A tryptophan on a loop was the landmark of this site, which belonged to a discoidin domain-containing protein from Bacteroides thetaiotaomicron. Let us follow a 94-residue minibinder as a script tried changes against it.

The target sequence: MSELTFNDPENEINNIVPHHAQLFPDLNKDDRQFIQVDEILSSSERNKDFMAKNVLDGSYATRWEATDGEEDSYLSAIFKDSAYIDTMEVRFEYPWKRYFIKVETADDEKNWVAVADYTAEGIEGSPVHIPISKVCKSVKISFLNKPGAAKPSVWELLFY

The starting binder: QEIYKEIFDFLKERFGEYAPDYFAPFQYNVAMLFYLRNGVMFDEDNEEDEKRFEEIQEEELNKLKGMSPEEVAKYLAKAKLESKKFLKEVEAAQ

Every structure and outcome here was computed, and none was confirmed by experiment.

Our landmark was target Trp96, and binder Tyr28, Ala31, Phe42 and Phe53 gathered around it. The binder's second helix also lay across target Pro95 and reached His20 and Leu27. Its first helix rested on target Tyr60, Ala61 and Trp155, an acidic binder loop faced target Lys97 and Lys151, and the fourth helix met target Leu23 and Phe24.

## Y4I

We begin in the first helix with Y4I, which ranked worse than the starting design. Binder Tyr4 had leaned against target Trp155, and the isoleucine touched both that tryptophan and target Tyr60. The added neighbour brought no benefit, perhaps because a flat aromatic ring suited the indole better than a short, branched side chain did.

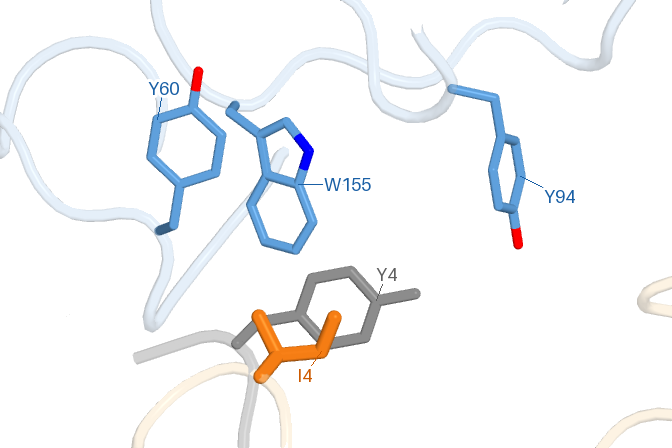
Y4I, with the old side chain in gray, the new one in orange, and target Tyr60, Tyr94 and Trp155 in blue. Here and below, any dashes link polar atoms that lie close in one sampled model; the description keeps to bonds found in a majority of the models.

## F8W+A77K

The double change F8W+A77K underperformed badly in silico. Binder Phe8 had lain against target Tyr60, and binder Ala77, in the fourth helix, against target Leu23. The variant could not be placed reliably on the target. Both replacements added bulk, so crowding was plausible, but neither could be blamed individually.

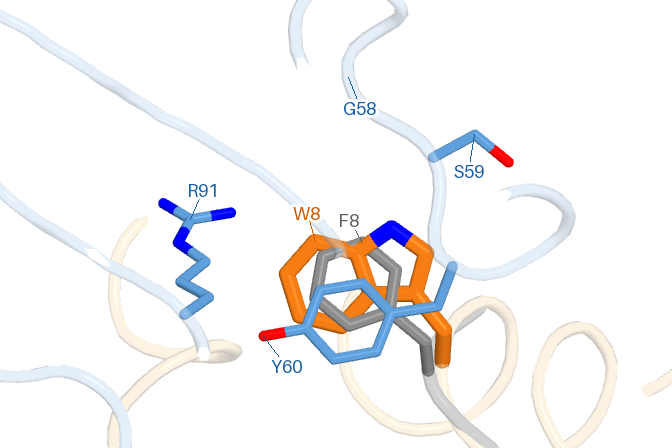
F8W, laid onto the earlier design's pose, beside target Gly58, Ser59, Tyr60 and Arg91.

## E70R

With E70R, predicted affinity decreased. Neither glutamate nor arginine at this fourth-helix position made lasting contact with the target. Yet the binder moved, its Glu17 lost a salt bridge to target Arg32, and its Pro20 left target Pro127. Local contacts did not explain why a charge reversal here had that effect.

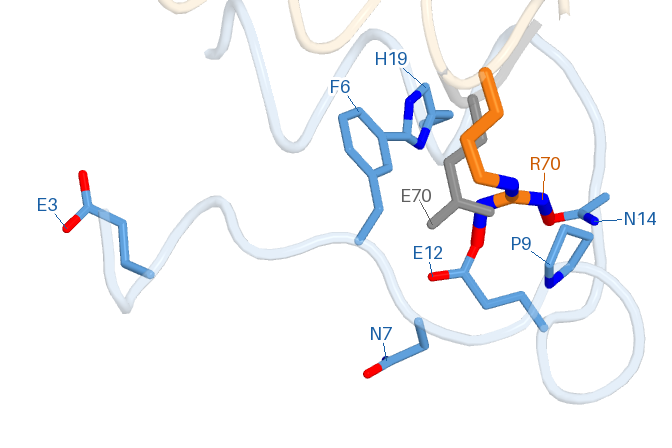
E70R, shown with target residues including Glu3, Glu12 and His19.

## E44P

E44P was predicted to bind more weakly than the start. In the binder's acidic loop, Glu44 had rested on target Tyr94 and formed a salt bridge with target Lys97. Proline touched both but had no charge to offer, which may have been the cost. Fresh contacts elsewhere, with target Ser59, Ile16 and Val17, came alongside the loss of those with Arg32 and Pro127.

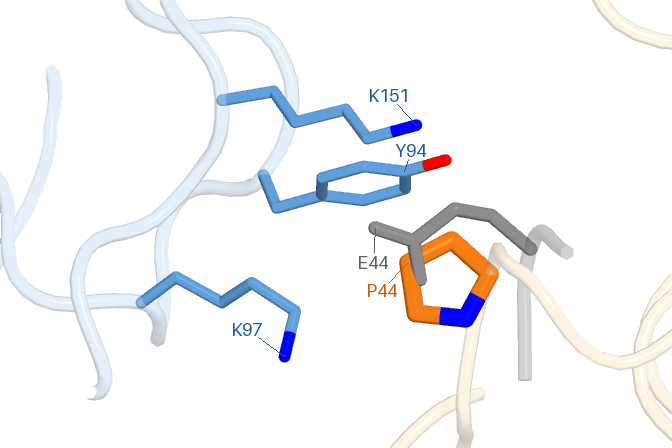
E44P beside target Tyr94, Lys97 and Lys151.

## E44I

At the same position, E44I ranked far worse. Where glutamate had engaged target Tyr94 and Lys97, there was now no trustworthy arrangement to inspect. Isoleucine, like proline, removed a negative charge facing target lysines. That suggested a shared cause, though it left the larger penalty unexplained.

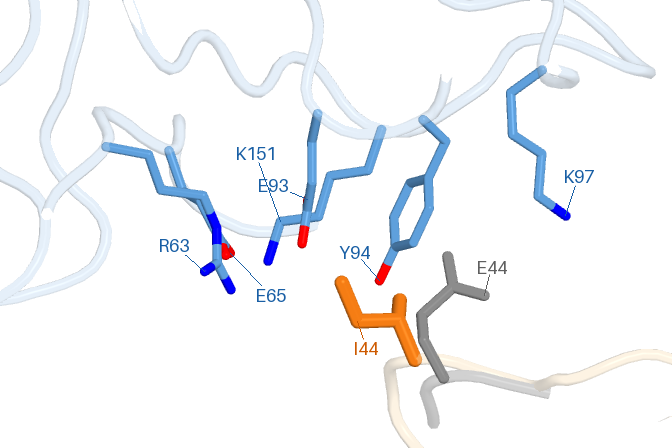
E44I among target residues including Glu93, Tyr94, Lys97 and Lys151.

## Y18F

Moving to the second helix, Y18F lowered predicted affinity. Binder Tyr18 had nestled against target His20, Leu27 and Lys29, whereas phenylalanine kept only His20. The contacts with target Arg32 and Pro127 went as well. Since only a hydroxyl was removed, that group may have helped seat the ring on this partly polar patch.

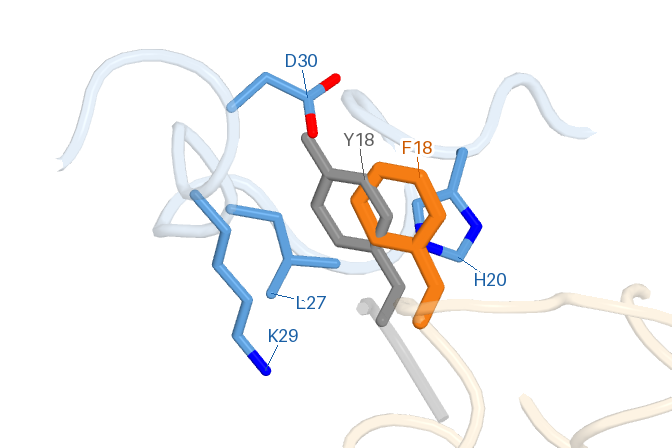
Y18F with target His20, Leu27, Lys29 and Asp30.

## D21E

D21E underperformed the starting design in silico. Binder Asp21, in the second helix, had paired with target Lys29 while touching Leu27 and Pro127. In a shifted pose, the glutamate retained only Pro127 and sat near target Glu89. A side chain longer by one methylene had apparently exchanged an attraction for a repulsion.

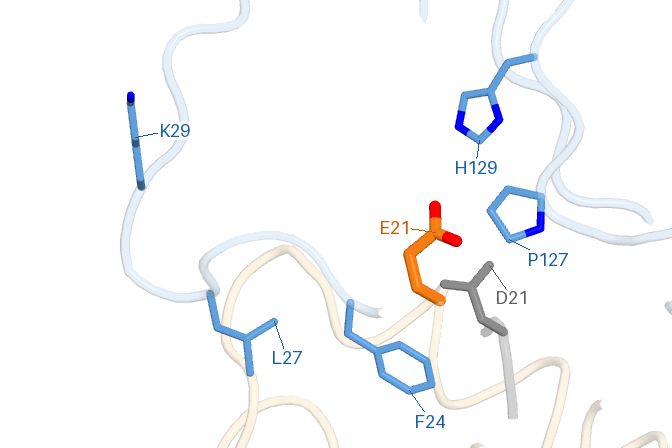
D21E with target Phe24, Leu27, Lys29, Pro127 and His129.

## Y18A

Y18A ranked below the start. Alanine merely grazed target His20 and Leu27, and no longer reached Lys29 as the tyrosine had. Binder Asp21 gained a salt bridge to target Arg91, and the backbone of binder Pro20 a hydrogen bond to it, but these seemingly could not make up for the missing ring.

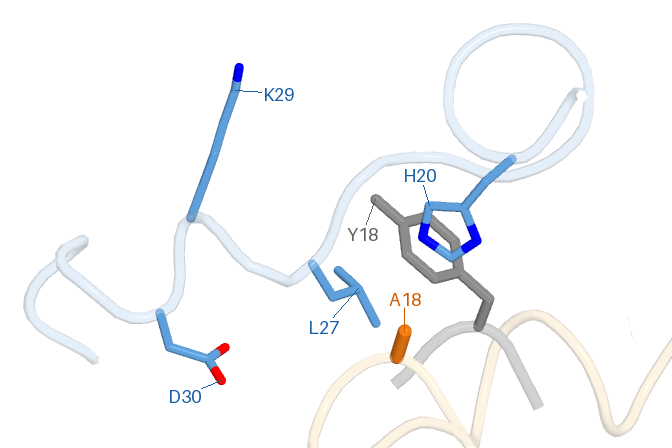
Y18A beside target His20, Leu27, Lys29 and Asp30.

## A31F+E44V

Predicted affinity fell sharply with A31F+E44V. Binder Ala31 had sat against target Trp96, and binder Glu44 had paired with target Lys97, but the variant yielded no dependable complex. Phenylalanine may have crowded the tryptophan. However, isoleucine at position 44 had produced a large drop alone, so the similar valine might have sufficed.

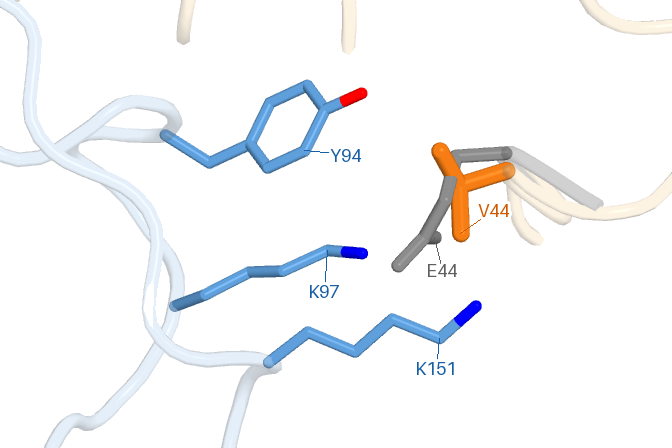
E44V, laid onto the earlier design's pose, near target Tyr94, Lys97 and Lys151.

## K74E

K74E outperformed the start in silico and was carried forward as the best design so far. Binder Lys74, in the fourth helix, had no consistent partner on the target, and the glutamate only brushed target Leu23. Such a faint contact did not explain the gain, although longer-range electrostatics might have contributed.

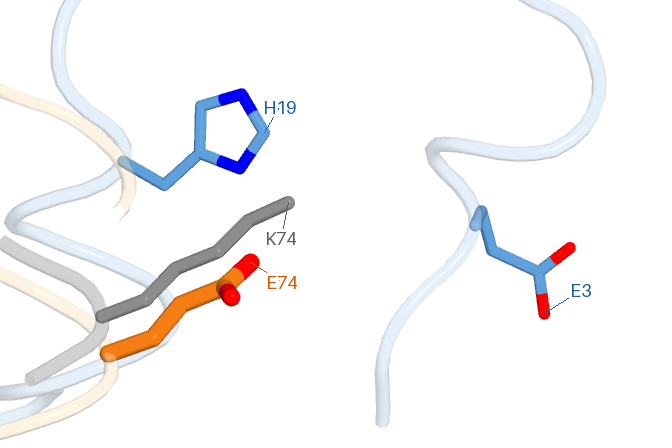
K74E with target Glu3 and His19.

## Y18D

Built on that design, Y18D was predicted to bind much more weakly. Binder Tyr18 had been touching target His20 and Lys29 and hydrogen bonding to target Asp30. Aspartate held none of these, the binder shifted, and its Tyr28 lost a hydrogen bond to target Glu124. Taken with phenylalanine and alanine, this suggested that both the tyrosine's ring and its hydroxyl mattered.

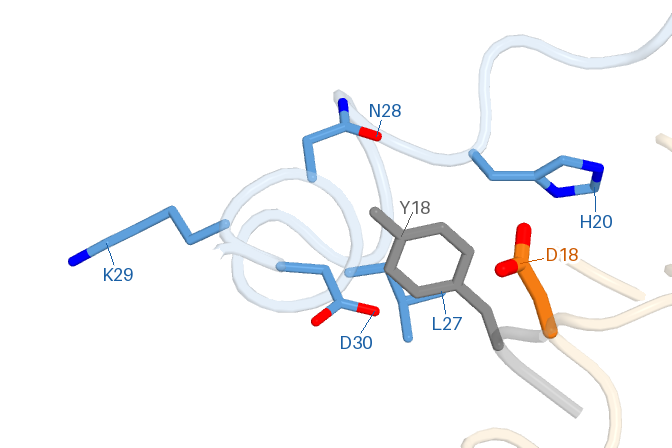
Y18D near target His20, Leu27, Asn28, Lys29 and Asp30.

## K5E+E74K

K5E+E74K ranked worse than the best design so far. Binder position 5, in the first helix, stayed against target Ala61 with either charge, and the restored Lys74 lay against target Leu23. Undoing the earlier gain could have accounted for the decline, so the effect of K5E itself remained uncertain.

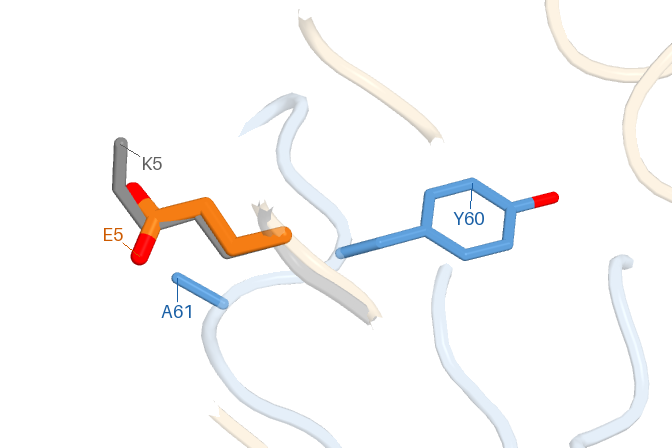
K5E beside target Tyr60 and Ala61.

## F8D

With F8D, predicted affinity increased, and the change joined K74E in the best design so far. Binder Phe8 had simply leaned on target Tyr60. Aspartate kept that contact while hydrogen bonding to target Ser59 and the backbone of Tyr60. This loop apparently offered donors that a small carboxylate could use and a phenyl ring could not.

Elsewhere, binder Lys12 gained a hydrogen bond to the backbone of target Gly58, binder Asp21 gained one to target His20, and binder Phe23 reached target Trp155. Binder Gln27 left target Trp96, and the contacts with target Arg32 and Pro127 vanished here too, so losing those last contacts probably did not explain the earlier setbacks.

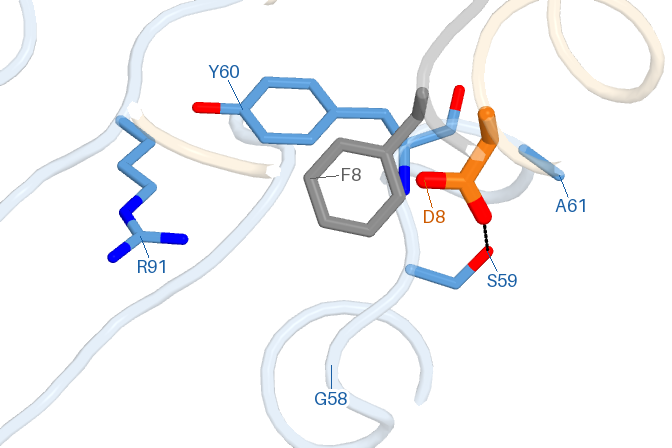
F8D with target Gly58, Ser59, Tyr60, Ala61 and Arg91.

## F15L+E44D

F15L+E44D was predicted to bind more tightly, and both changes were kept. Binder position 15, in the first helix, had no stable target contact before or after. Binder Asp44 preserved the contact with target Tyr94 and the salt bridge to Lys97, without sitting close to target Glu93 as glutamate had. The shorter acid may have eased repulsion. Still, the pose moved and hydrogen bonds to target His19 and His20 were lost, and neither change was tested alone.

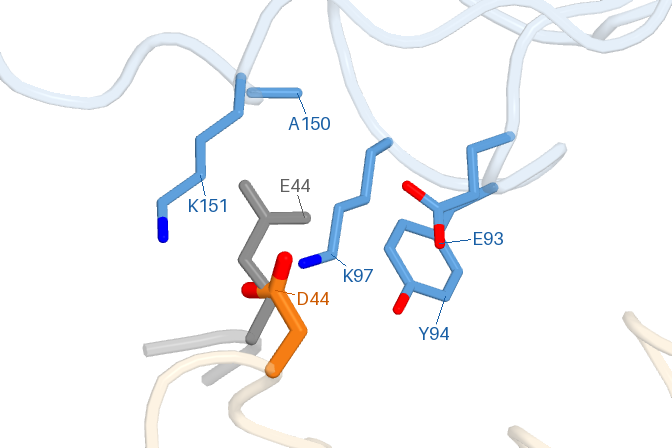
E44D among target Glu93, Tyr94, Lys97, Ala150 and Lys151.

## D8Y

D8Y ranked far below the best design so far. Tyrosine still touched target Ser59 and Tyr60, but the aspartate's hydrogen bonds disappeared. The binder shifted, and its Lys12 let go of target Gly58. This supported the inference that polar bonding counted for more than bulk at this loop.

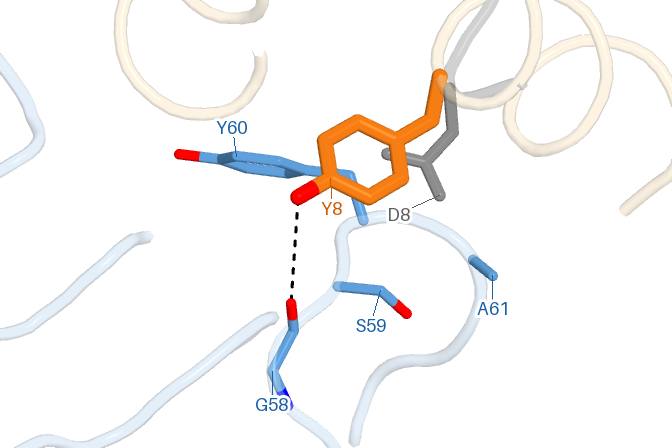
D8Y beside target Gly58, Ser59, Tyr60 and Ala61.

## The resulting design

The best design overall carried F8D+F15L+E44D+K74E. It ranked far better than the start, and its interface was predicted with confidence.

Its sequence: QEIYKEIDDFLKERLGEYAPDYFAPFQYNVAMLFYLRNGVMFDDDNEEDEKRFEEIQEEELNKLKGMSPEEVAEYLAKAKLESKKFLKEVEAAQ

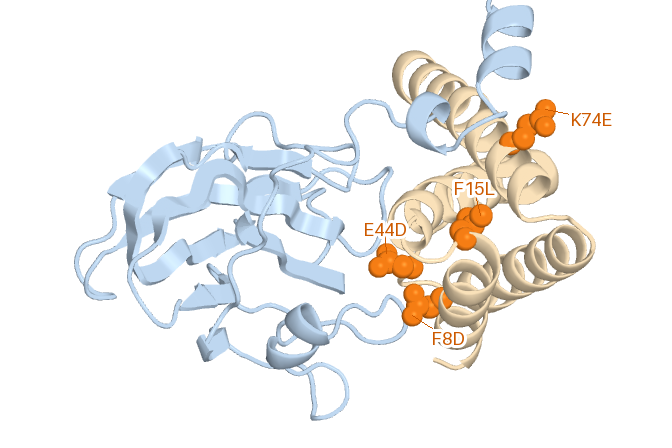
The final complex, with the target in pale blue, the binder in pale orange and the side chains that differ from the start as orange spheres.

So what did this target want from a binder? The predictions favored a small hydrogen-bond acceptor, aspartate, at binder position 8, facing target Ser59 and Tyr60, with binder Lys12 holding the neighbouring backbone. They favored an acid at binder position 44 for target Lys97, possibly the shorter one, and tyrosines at binder positions 4 and 18 for target Trp155 and His20. Binder Glu74, which ended up against target Val17, was preferred to lysine for unclear reasons.

Around target Tyr94, Pro95 and Trp96, the modelled interface retained a largely nonpolar cradle of binder Ala24, Tyr28, Ala31, Phe42 and Phe53, with Tyr28 also hydrogen bonding to the Pro95 backbone. Binder Asp45 remained paired with target Lys151. None of these was changed in isolation, so their roles rested on the modelled contacts.

On the binder, the predictions argued against aromatic rings at position 8, uncharged replacements at 44, a longer acid at 21, arginine at 70, and giving up the tyrosine at either 4 or 18.